The target is a type III secretion system chaperone from Hydrogenophaga sp.

Target sequence: MSPLPSPVQTVLEELGPLSDDVSTVALHDDNAWVVTYADDTQVVLTWCEEPPRLQTLTQVAQLDQALTNEHMEALLTFNLLSSQSQGARMAWSPQERSLYILRDLPEVQCDLTTLRDSLRSLLGTADYWREALMDDLNNAPRENNLTTGASQ

Starting binder sequence: SRARRLLLMALPFIGSMESFLAQIDDDEEGKKIKKALEKLRKAQKKLRRDGDDDASFEELKDKIDEIAELIEEADDVPEEQKQFIKQLRQLAN

All structures and binding outcomes described here are computed predictions rather than measurements.

The first mutant assessed is Gly15 to Ala, and its predicted binding is stronger than that of the starting binder. In helix 1, glycine only grazes target Phe78, whereas alanine nestles against Phe78, Tyr128 and Trp129. Its methyl group probably fills a small aromatic hollow and may steady the helix. This mutant becomes the parent sequence.

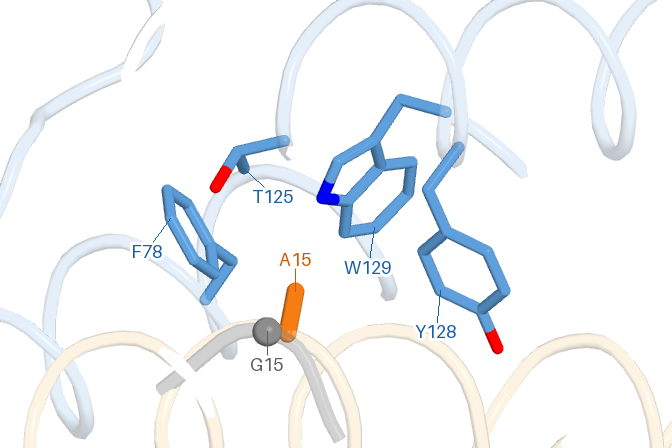
Gly15 to Ala, with the old residue gray, the new one orange, and target Phe78, Thr125, Tyr128 and Trp129 blue. Each close-up shows one of several predicted models, with close polar atoms joined by dashes; the text follows the consensus of the predictions, so the two can differ.

Here Arg48 to Leu and Asp50 to Leu are examined together, and predicted binding is diminished. In helix 2, Leu48 still touches target Ala132 but cannot replace arginine's salt bridges to Glu131 and Asp135. That loss is the likelier cause, since binder loop position 50 makes no lasting contact either way. The parent sequence stands.

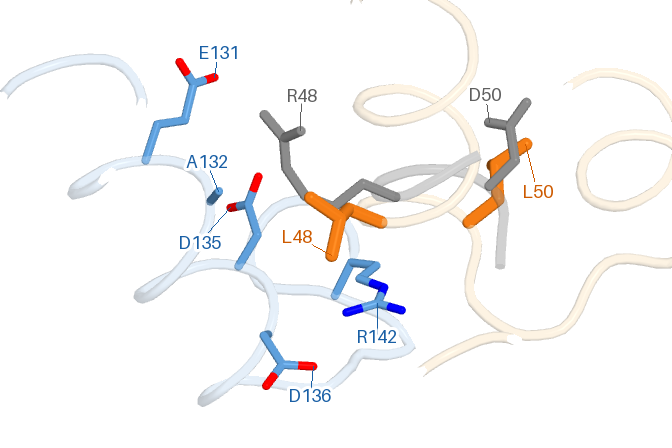
Arg48 to Leu and Asp50 to Leu, with target Glu131, Ala132, Asp135, Asp136 and Arg142.

Computed against the parent sequence, Arg48 to His with Pro78 to Tyr is strongly negative for binding. Histidine lies against target Asp135, Asp136 and Asn139 without arginine's salt bridges, while the loop tyrosine loses proline's contact with target Gln84. The binder also shifts on the target, and neither swap can be blamed alone.

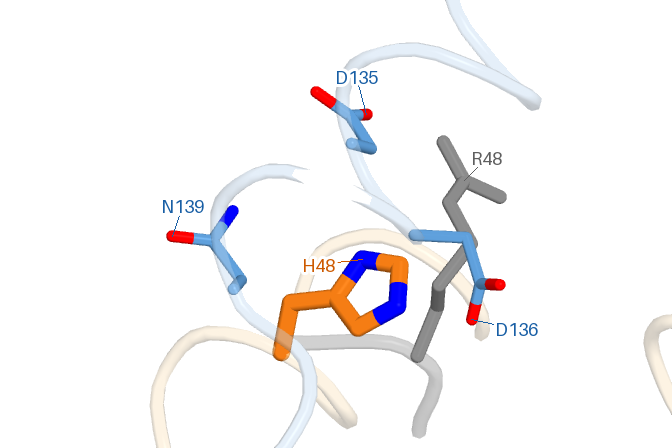
Arg48 to His, with the old binder overlaid on the new pose beside target Asp135, Asp136 and Asn139.

For the Ser19 to Gly mutant, predicted binding is on par with that of the parent sequence, which is retained. This helix 1 serine only brushes target Gly87 and Arg103, and glycine only brushes Gln86, so little seems at stake.

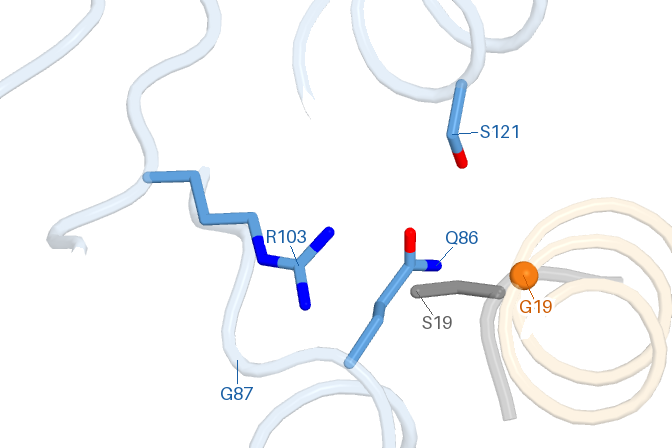
Ser19 to Gly, with target Gln86, Gly87, Arg103 and Ser121.

When Leu11 to Arg is examined, modelled binding is greatly diminished. Arginine keeps this helix 1 position's contacts with target Tyr128, Trp129 and Ala132 and adds a salt bridge to Asp136, but binder Arg4 loses its own bridge to that aspartate. Placing a charge against the aromatic patch probably costs more than the new pairing returns.

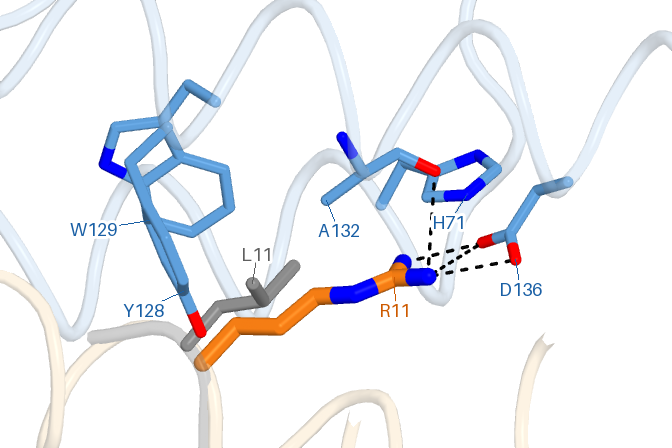
Leu11 to Arg, with target His71, Tyr128, Trp129, Ala132 and Asp136.

Relative to the parent sequence, Met9 to Leu with Pro12 to Met has a sharply negative computed outcome. In the parent's helix 1, Met9 rests on target Glu73 and Thr77, and Pro12 fits among target Ala74, Thr77, Phe78 and Trp129. The mutant cannot be placed reliably, so its contacts are unknown.

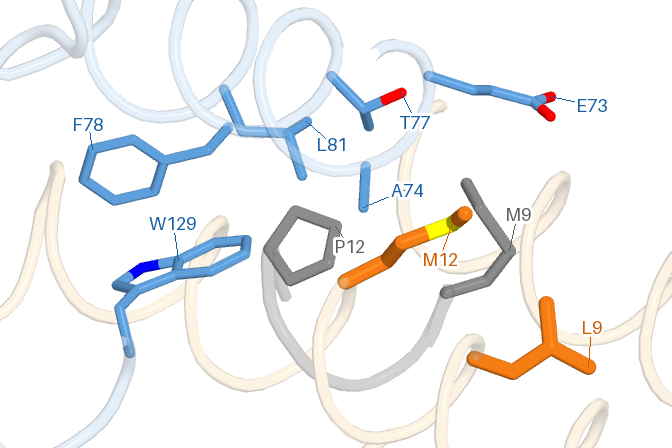
Met9 to Leu and Pro12 to Met, overlaid on the parent's pose with target Glu73, Ala74, Thr77, Phe78, Leu81 and Trp129.

The mutant combining Pro12 to Met and Arg48 to Tyr is predicted to bind far more weakly than the parent sequence. Again no dependable placement emerges. Methionine may be too long for the proline's niche, but that swap is never tested alone, and here Arg48's charge is removed as well.

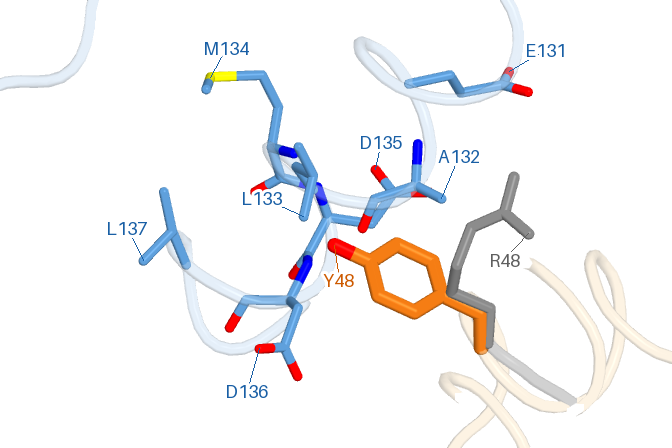
Arg48 to Tyr, overlaid on the parent's pose with target residues Glu131 through Leu137.

Here the swap is Arg4 to Met, and predicted binding falls steeply. Early in helix 1, arginine forms a salt bridge with target Asp136, which methionine scarcely reaches. Binder Met9 also loses its hold on target Glu73 and Thr77, suggesting that the charge helps seat the helix.

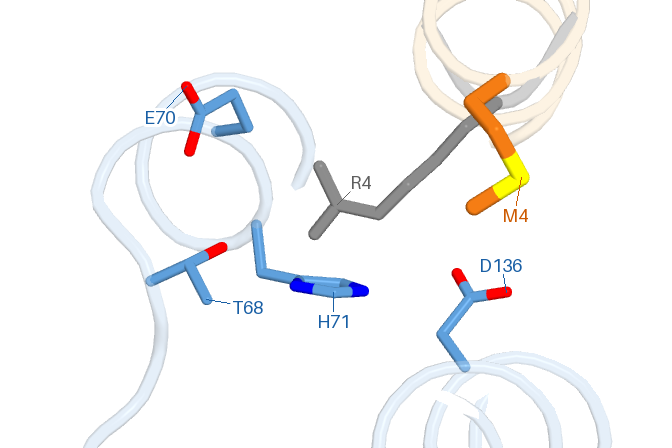
Arg4 to Met, with target Thr68, Glu70, His71 and Asp136.

Computed against the parent sequence, Ala3 to Val with Gly51 to Pro is positive for binding. Position 3 of helix 1 has no persistent contact before or after. In the binder's loop, glycine skims target Arg142, whereas proline settles against Asn139 and may stiffen the backbone. Binder Arg4 also gains a salt bridge to target Glu70. The credit cannot be divided, and both swaps enter the parent sequence.

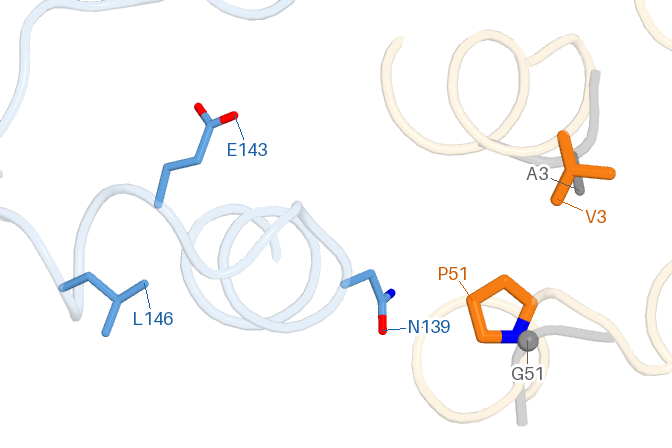
Gly51 to Pro and Ala3 to Val, with target Asn139, Glu143 and Leu146.

The Gln23 to Ser mutant has predicted binding comparable to that of the new parent sequence. The shorter serine gives up a hydrogen bond from helix 1 to the backbone of target Ser85, which therefore seems dispensable. The swap is not kept.

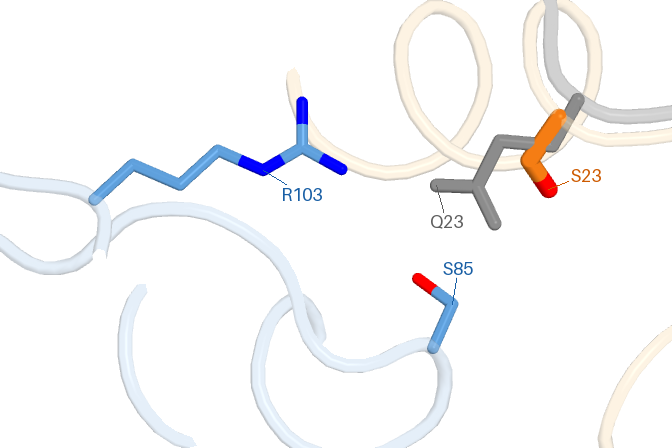
Gln23 to Ser, with target Ser85 and Arg103.

Arg4 to Ile and Arg49 to His are examined jointly, and expected binding is much reduced. Isoleucine forfeits the salt bridges to target Glu70 and Asp136. In helix 2, histidine trades bridges to target Glu131 and Asp135 for a hydrogen bond to Asp135. Lost charge pairing at both sites plausibly contributes.

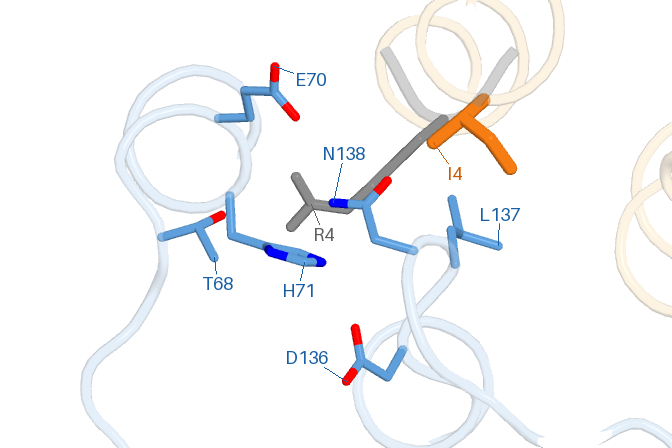
Arg4 to Ile, with target Thr68, Glu70, His71, Asp136, Leu137 and Asn138.

Set against the parent sequence, Leu11 to Lys with Glu18 to Arg is strongly negative for computed binding. Lysine leaves target Tyr128 and pairs with Asp136, while binder Arg4 again loses that bridge. Arg18, also in helix 1, makes only glancing contact where glutamate had no steady partner. The resemblance to Leu11 to Arg suggests that a positive charge at position 11 competes with Arg4.

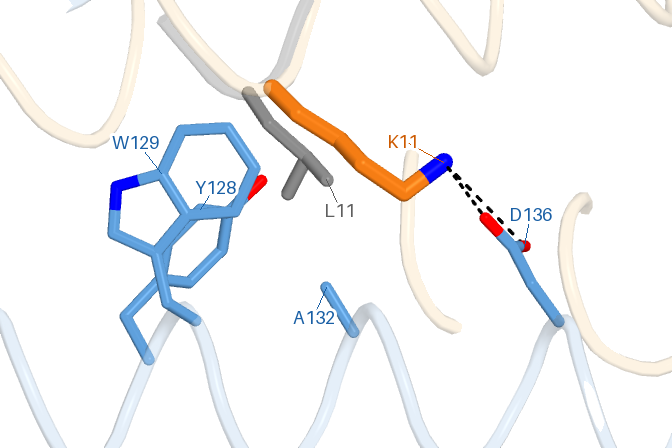
Leu11 to Lys, with target Tyr128, Trp129, Ala132 and Asp136.

For the mutant bearing Gln44 to Ile and Arg49 to Asn, predicted binding is weaker than that of the parent sequence. Isoleucine cannot keep glutamine's hydrogen bond to target Tyr128, and asparagine loses the salt bridges to target Glu131 and Asp135. Either loss from helix 2 could be responsible.

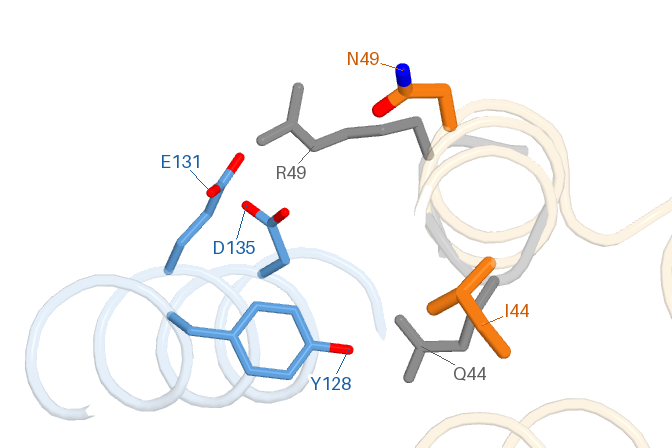
Gln44 to Ile and Arg49 to Asn, with target Tyr128, Glu131 and Asp135.

Here Gln23 to Arg is examined, and modelled binding is essentially unaffected. Arginine preserves the hydrogen bond to the backbone of target Ser85 and adds packing against Ser85 and Arg103, perhaps offset by repulsion from the latter. The parent sequence keeps glutamine.

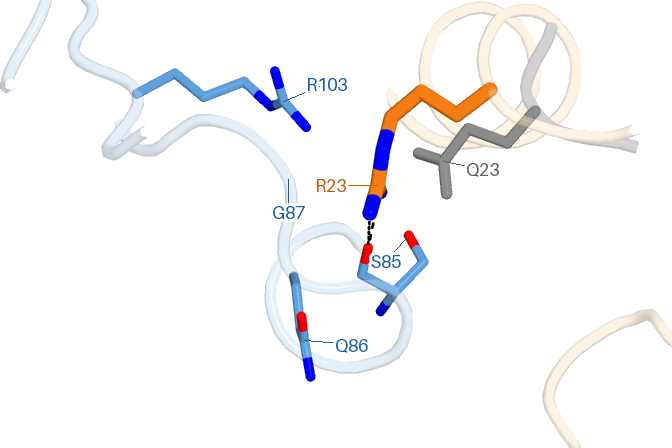
Gln23 to Arg, with target Ser85, Gln86, Gly87 and Arg103.

Compared with the parent sequence, Arg5 to Tyr gives a flat computed outcome. A salt bridge from helix 1 to target Glu73 becomes a hydrogen bond, with added packing against Glu70 and Glu73. The exchange appears roughly even and is not carried forward.

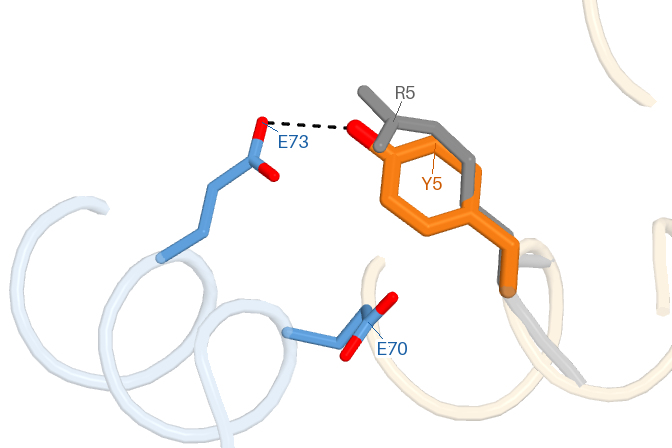
Arg5 to Tyr, with target Glu70 and Glu73.

The Ala15 to Glu mutant is predicted to bind far more weakly than the parent sequence. Glutamate stays against target Phe78 and Tyr128 and hydrogen bonds to Thr125, but loses Trp129. That bond probably cannot repay the cost of putting a larger, charged group in an aromatic hollow.

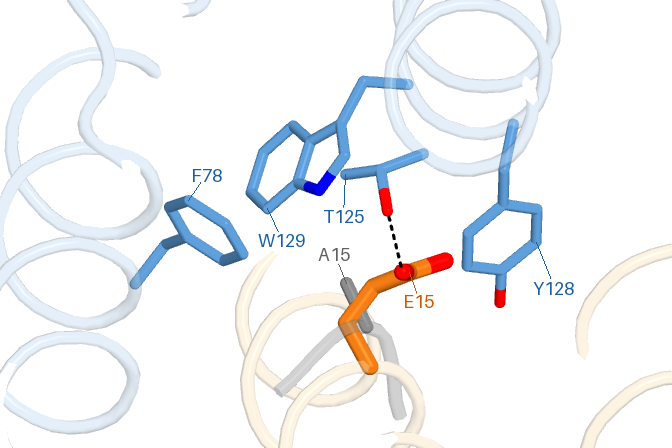
Ala15 to Glu, with target Phe78, Thr125, Tyr128 and Trp129.

The best design overall carries Ala3 to Val, Gly15 to Ala and Gly51 to Pro, and its predicted binding is far better than that of the starting binder.

Final sequence: SRVRRLLLMALPFIASMESFLAQIDDDEEGKKIKKALEKLRKAQKKLRRDPDDDASFEELKDKIDEIAELIEEADDVPEEQKQFIKQLRQLAN

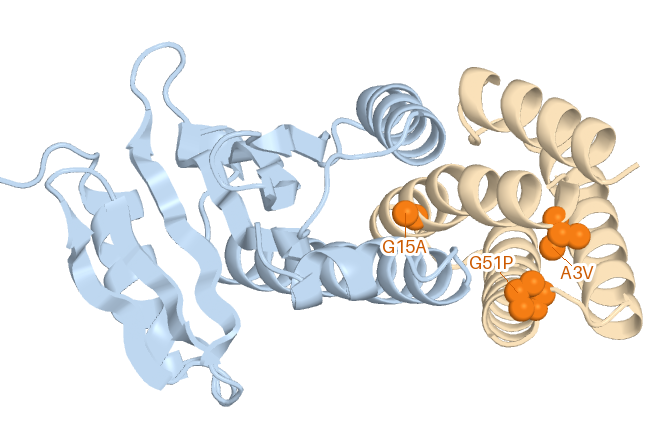
The final complex, with the target pale blue, the binder pale orange and the changed side chains as orange spheres.

For this target, the predictions favor a nonpolar face on helix 1, with Leu11, Pro12 and Ala15 covering the target's Phe78, Tyr128 and Trp129. Alanine suits position 15 better than glycine or glutamate, while the case for Pro12 rests on paired swaps. Around that core they favor positive charge, with binder Arg4 meeting target Glu70 and Asp136 and, on evidence from paired swaps, binder Arg48 and Arg49 meeting target Glu131 and Asp135. The binder's Val3 and Pro51 are favored as a pair, and its positions 5, 19 and 23 tolerate the swaps tried. The predictions argue against charge at positions 11 and 15, against removing the arginines at 4, 48 and 49, and, more tentatively, against a long side chain at position 12.